Reading a nanobody interface on a NirD/YgiW/YdeI family protein

The target is a NirD/YgiW/YdeI family stress tolerance protein from an unclassified Endozoicomonas, or possibly one domain of it: MKGLIFSGLCFLSLPAFSENDLPLPSPPASAEAHDYKKQSIEQVIDSGDDDELVRLSGQIIKKLRCSIYLFRDKTGEIQIQIKNDDIPKKGLLFRSPTIIKGEVTKDPNKPIVVEADKILYVF

The starting binder is a nanobody: EVQLVESGGGLVQAGGSLGLSCSASGLTLSVALTGWYRQAPGKQREFVARITSSGAIAYADTVKGRFTISRDNAKNTVYLQMNSLKPEDTAVYYCSSYVVTLPIYWGQGTLVTVSS

Folding the sequences together gives this model.
């Protein structure tokens, strides 16, 4: 049989090369805090933009499932993904005024999710 | 299976009126955020109007005062009454429905043509 060509490439795949230690200079515009647009949950849902950087003001209500939380403001509710590494050491505060800075993900077959970059509590 | 079905589109003269309906099955609109959006040829889809589960309403500035969104929970239907239509309102109109634990759903669209 054939398929000989793939064996070599799979061997060279990745343990160490193309993505491993080739850090591009940080992509400054996509990750910087001043690029986060202040929006309500309604505005996020209405927007046609995928991958939009947003700043939401509301409260984390409860955990829905692994890394997924319900977030609420005056206009509605949205799912927030908070990676374990991004949870503050003292844990999440629920039902406290909270600012979420993150990136919107809109897959047509999945709930809308904001992937949190930063969690800021409002005093 | 969730389905949203728009109806009521058609041809109308400038200054005229049309009423659109969005009927839902498989989803209860009284617990959803339901909106109307439109897409003109060669343009991006744009927000027109929305109604929340609590009944709060918002409109795009370009339609405020001319369009009215409403919901009939018994019929599981959301309406868009469009008055004082302008040629710029010509587009395919879509309804959408959002419940936080589900994908956002879209209807097939209904064409509204406003002639001068």
């Amino acid at each position: 049989m054939k398929g000989l060509i793939f064996s070599g490439l799979c061997f060279l795949s990745l343990p160490a090369f193309s993505e491993n230690d080739l850090p591009l200079p940080s992509p400054p515009a996509s990750a910087e805090a001043h690029d986060y647009k202040k929006q309500s949950i309604e505005q996020v849902i209405d927007s046609g933009d995928d991958d939009e950087l947003v700043r939401l003001s509301g409260q984390i209500i409860k955990k829905l499932r692994c890394s997924i939380y319900l977030f609420r403001d005056k206009t509605g509710e949205i799912q927030i993904q908070i990676k374990n590494d991004d949870i503050p050491k003292k844990g999440l505060l629920f039902r406290s005024p909270t600012i979420i800075k993150g990136e919107v993900t809109k897959d047509p077959n999945k709930p809308i999710v904001v992937e949190a970059d930063k969690i800021l509590y409002v005093f | 299976e969730v389905q949203l079905v728009e109806s009521g589109g058609g041809l109308v003269q400038a200054g005229g009126s049309l009423g659109l309906s969005c009927s839902a099955s498989g989803l209860t609109l009284s617990v959803a955020l339901t909106g109307w959006y439109r897409q003109a040829p060669g343009k991006q889809r744009e927000f027109v109007a929305r109604i929340t589960s609590s009944g709060a309403i918002a409109y795009a500035d370009t339609v405020k005062g001319r369009f009215t969104i409403s919901r009939d929970n018994a019929k599981n239907t959301v309406y868009l009454q469009m008055n004082s239509l302008k040629p710029e309102d010509t587009a395919v109109y879509y309804c959408s429905s959002y419940v936080v634990t589900l994908p956002i759903y879209w209807g097939q669209g209904t064409l509204v043509t406003v002639s001068s």

Every structure and binding effect described here is predicted by computation, not measured. Residues are numbered sequentially along each chain, without an antibody numbering scheme.

The nanobody starts out against a helix and nearby strands and loops of the target. Its framework residues Y37 and F47 rest on the target's helical D46, with Y37 making a hydrogen bond, and R50 in CDR2 forms salt bridges with target E42 and D46. In CDR3, Y98 lies against target I45 and I112, V100 meets the strands, and P103 sits on the target loop at N109 and K110. This is our first working design, and each mutant is made from and compared with the working design of the moment.

Problem: Binder Y98 packs against target I45 and I112 and hydrogen bonds to the backbone of target E77. What does Y98M do?

Solution: It is predicted to impair binding greatly, and no reliable pose emerges. Methionine is hydrophobic but has neither the flat ring nor the hydroxyl, so the site may need one or both.

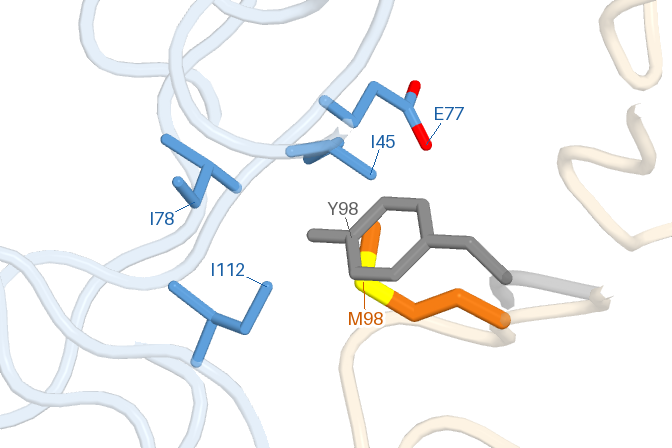
Y98M beside target I45, E77, I78 and I112, with the old side chain in gray, the new one in orange and target residues in blue. These views use one predicted model apiece and draw its polar contacts as dashes; some don't hold up in repeat predictions, and the text doesn't count them.

Problem: T28, in the binder's CDR1, has no steady contact with the target. How does T28I fare?

Solution: Predicted binding is essentially unchanged, and the change is not kept. I28 also stays clear of the target, although binder I104 now packs against target I112.

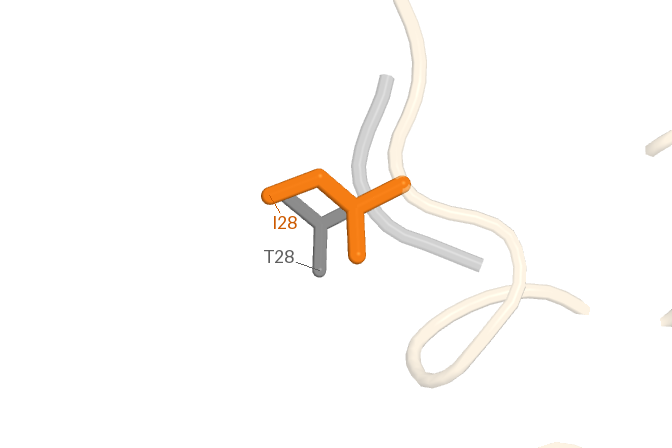
T28I, with no target residue near enough to draw.

Problem: Binder L33 in CDR1 grazes target E42 and I45, and binder I104 in CDR3 grazes target I45 and P108. What follows from L33F with I104E?

Solution: The pair is predicted to impair binding severely, leaving the pose uncertain. The ring may crowd the helix, or the glutamate may sit badly by hydrophobic I45, but the effects cannot be separated.

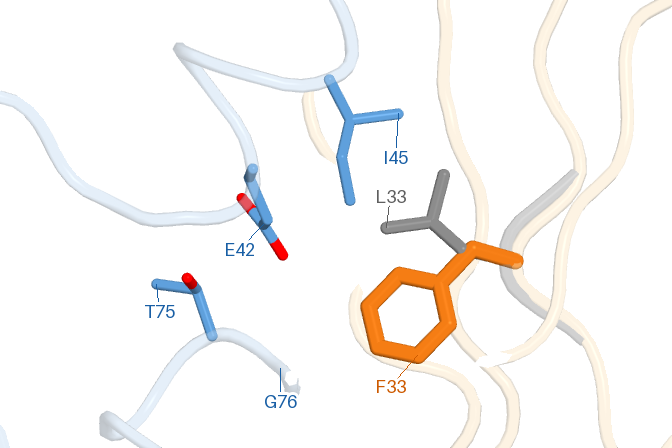
L33F with target E42, I45, T75 and G76.

Problem: Besides L33 at the helix, the binder has L102 lightly touching target P111. What about L33M with L102D?

Solution: A large impairment of binding is predicted, with no dependable pose. Methionine is a mild replacement, so the new acid near an acidic site is the likelier suspect, though neither change is tested alone.

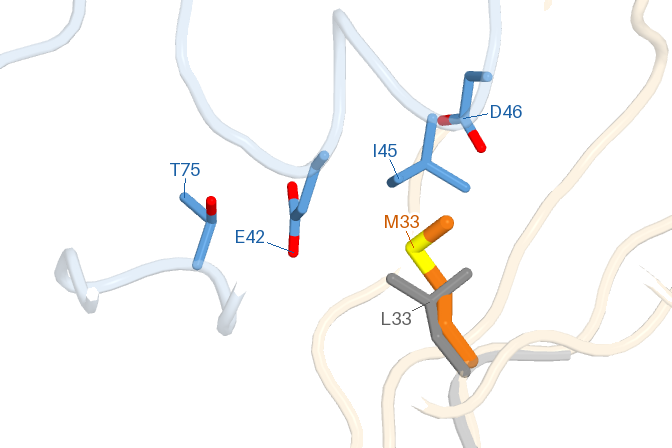
L33M with target E42, I45, D46 and T75.

Problem: Binder V100 nestles against target L70, E77 and I78, and its backbone hydrogen bonds to target Q79. What is the effect of V100R?

Solution: This is predicted to impair binding greatly, and the complex has no clear arrangement. Although E77 offers an opposite charge, arginine is probably too long and polar for a spot that holds a compact valine.

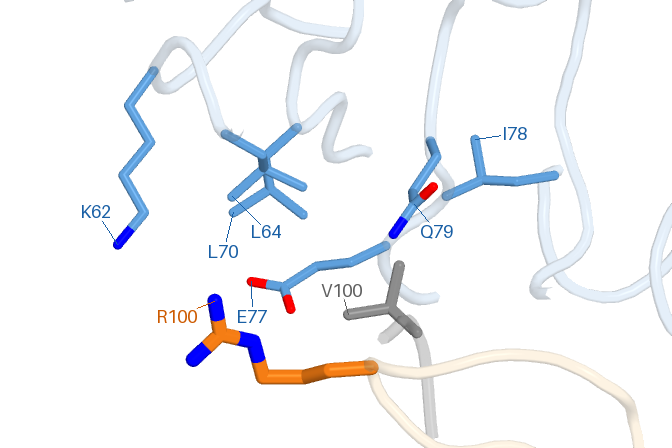
V100R among target K62, L64, L70, E77, I78 and Q79.

Problem: Neither V31 in the binder's CDR1 nor A58 in its CDR2 touches the target steadily. What happens with V31K and A58N?

Solution: Together they are predicted to improve binding, and both enter the working design. Neither new residue makes a steady contact, and binder F47 and R50 stop packing on target D46, though the salt bridges remain. The contacts do not explain the gain.

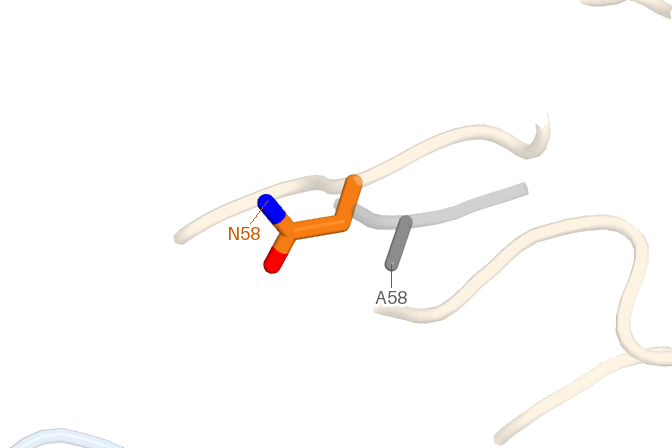
A58N, with no target residue near enough to draw.

Problem: In this working design, binder L33 has no steady contact and binder I104 packs against target I112. How do L33R and I104Q fare?

Solution: The mutant is predicted to improve binding and becomes the working design. R33 packs against target I45, while Q104 keeps the I112 contact and adds a hydrogen bond to the I45 backbone. Long side chains can pack with their stems while offering polar tips, which may suit this acidic helix. Either change could be responsible.

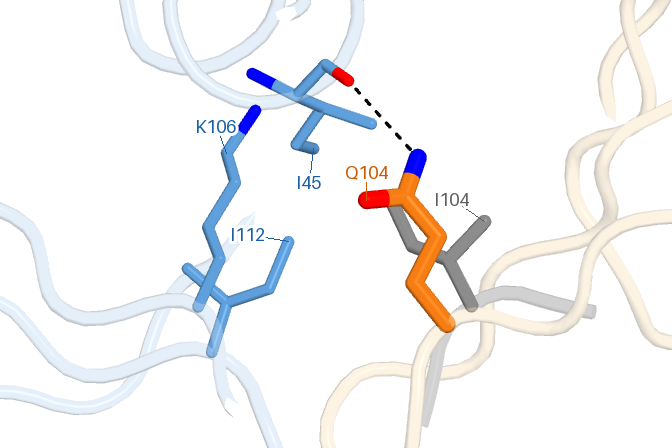
I104Q with target I45, K106 and I112.

Problem: Binder R50 packs on target E42 and forms salt bridges with E42 and D46. What does R50F do?

Solution: It is predicted to impair binding. F50 still packs on E42, but the salt bridges vanish and binder R33 loses its contact with target I45. Bulk apparently cannot replace positive charge opposite these acids.

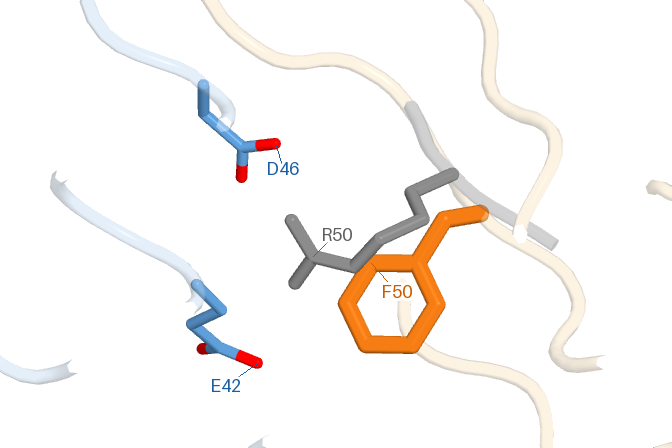
R50F facing target E42 and D46.

Problem: Binder Y98 meets target I45, I112 and the E77 backbone, while binder P103 rests on target N109 and K110. What comes of Y98F with P103G?

Solution: Predicted binding is greatly impaired, and no trustworthy pose is found. Phenylalanine keeps the ring but drops the hydroxyl, while glycine removes proline's packing surface and stiffness. Either loss could unsettle CDR3.

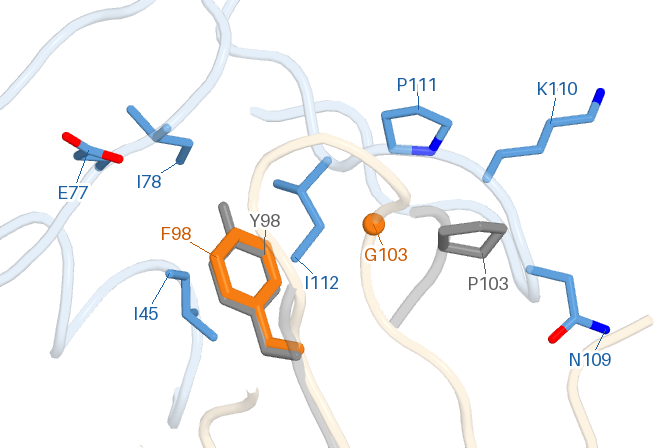
Y98F and P103G with target I45, E77, I78, N109, K110, P111 and I112.

Problem: Binder R33 lies against target I45, and binder T101 brushes target Q79 and P111. What about R33Y with T101E?

Solution: These changes are predicted to impair binding. Y33 packs on target G76 instead of I45, while E101 keeps the same faint contacts. Leaving I45 may be the cost, or it may be that both changes make the binder more negative near an acidic surface.

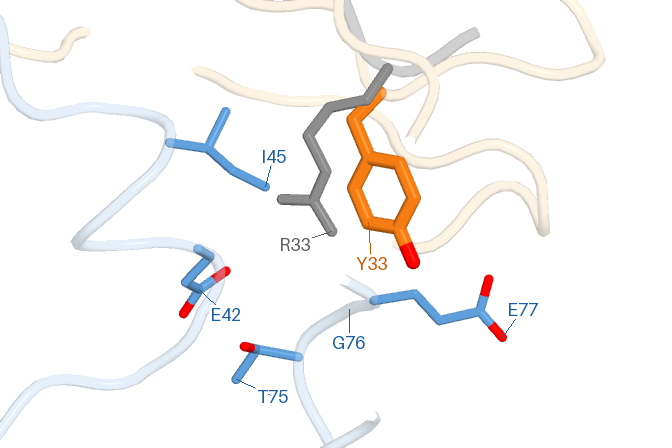
R33Y with target E42, I45, T75, G76 and E77.

Problem: Return to binder Y98, packed on target I45 and I112 and bonded to the E77 backbone. How does Y98V fare?

Solution: The prediction is a large impairment of binding. V98 still packs on both isoleucines, but the bond to E77 is gone, as are the hydrogen bonds from binder Y37 to target D46 and from binder Q104 to target I45. Hydrophobic contact alone seems insufficient, and tyrosine may help seat its neighbors.

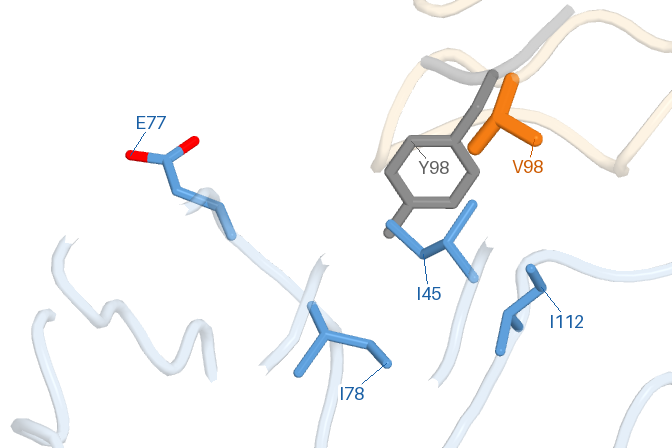
Y98V with target I45, E77, I78 and I112.

Problem: Binder T101 skims target Q79 and P111, while binder Q104 bonds to the target's I45 backbone and packs on I112. What follows from T101F with Q104I?

Solution: The pair is predicted to impair binding greatly. F101 reaches target L64, and I104 keeps the I112 packing but cannot make the side-chain hydrogen bond. That loss may matter, but isoleucine served here in the starting design, so the bulky ring may also be at fault.

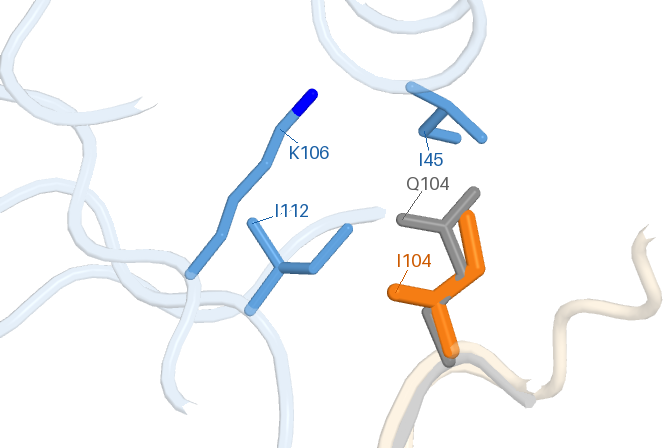
Q104I with target I45, K106 and I112.

Problem: Binder Y98 touches target I45, I112 and E77, and binder V100 lies along the target strands at L70 and E77 to Q79. What do Y98M and V100N do together?

Solution: They are predicted to impair binding severely, with no settled pose. Y98M had that effect alone in the starting design, so we learn little about asparagine, beyond its failure to compensate.

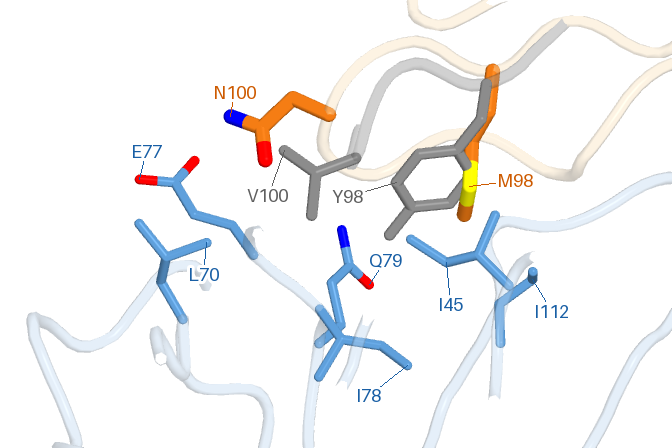
Y98M and V100N with target I45, L70, E77, I78, Q79 and I112.

Problem: Binder R50 pairs with target E42 and D46, and binder Y98 sits on target I45 and I112 while bonding to E77. What is the effect of R50Q with Y98L?

Solution: Again the mutant is predicted to impair binding greatly, and its placement is unresolved. Glutamine cannot form salt bridges and leucine has no hydroxyl, so the binder probably loses polar anchors on both helix and strand.

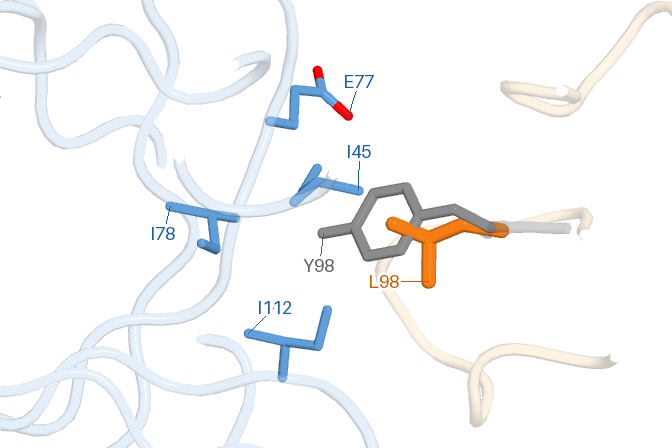
Y98L with target I45, E77, I78 and I112.

Problem: Binder R33 and Y98 both pack on target I45, with Y98 also reaching I112 and E77. How do R33S and Y98D fare?

Solution: A severe impairment of binding is predicted, without a credible pose. Serine is probably too short to cover I45, and aspartate would put a negative charge between hydrophobic residues and near E77. Their shares are unknown.

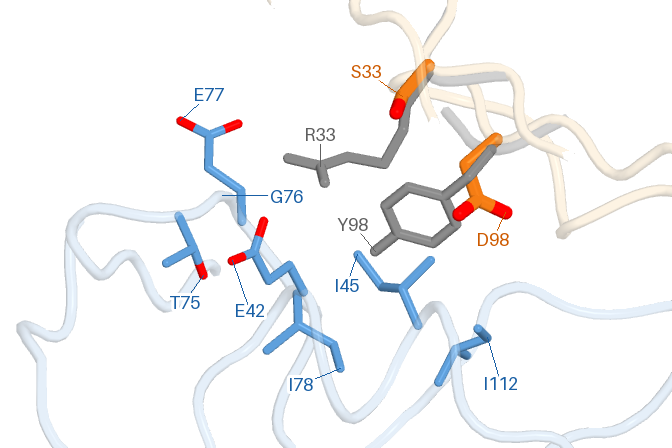
R33S and Y98D with target E42, I45, T75, G76, E77, I78 and I112.

Problem: Binder R33 packs on target I45, and binder L102 only grazes target P111. What happens with R33I and L102G?

Solution: The combination is predicted to impair binding greatly. I33 keeps the I45 contact, but G102 has no steady contact, and binder Y98 loses its hydrogen bond to the target's E77 backbone. Glycine may loosen CDR3, or the missing positive charge at 33 may matter.

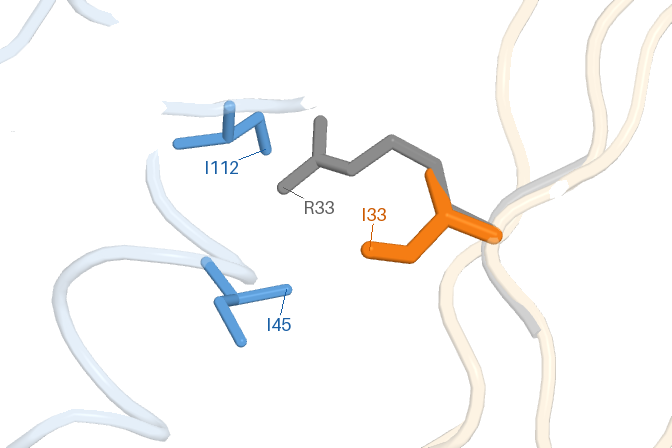
R33I with target I45 and I112.

Problem: Binder K31 in CDR1 makes no steady contact with the target. What does K31I do?

Solution: It is predicted to improve binding and joins the working design. I31 has no steady contact either, so any benefit is presumably indirect, and its own contacts give no explanation.

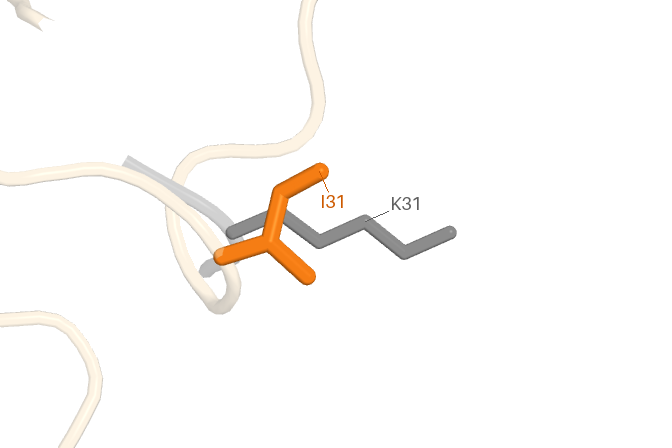
K31I, with no target residue near enough to draw.

That mutant is the best design overall. It carries V31I, L33R, A58N and I104Q, and is predicted to bind far better than the start: EVQLVESGGGLVQAGGSLGLSCSASGLTLSIARTGWYRQAPGKQREFVARITSSGAINYADTVKGRFTISRDNAKNTVYLQMNSLKPEDTAVYYCSSYVVTLPQYWGQGTLVTVSS

Its interface is modelled with confidence. Binder R33 now forms a salt bridge with target E42 as well as packing on E42 and I45, and binder F47 again rests on target D46.

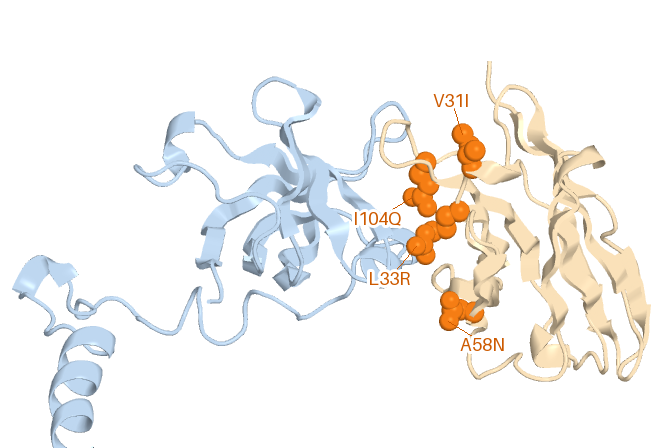
The whole final complex, with the target in pale blue, the binder in pale orange and side chains that differ from the start as orange spheres.

The predictions favor a binder that meets the target's acidic E42 and D46 with positive charge, from R50 and probably R33, while Y37 hydrogen bonds to D46 and F47 packs on it. They favor tyrosine at binder position 98, covering target I45 and I112 and bonding to the E77 backbone, since every mutant that replaces it fares far worse. They also favor a compact valine at 100 against the strands and, on evidence from paired changes only, proline at 103 against the target loop and glutamine at 104 reaching the I45 backbone. Isoleucine is preferred over lysine at 31, for reasons that remain unclear.

The predictions argue against removing the charge at 50 or putting arginine at 100. Less certainly, because such changes never come alone, they discourage acids or glycines in CDR3 and aromatic rings at 33 or 101.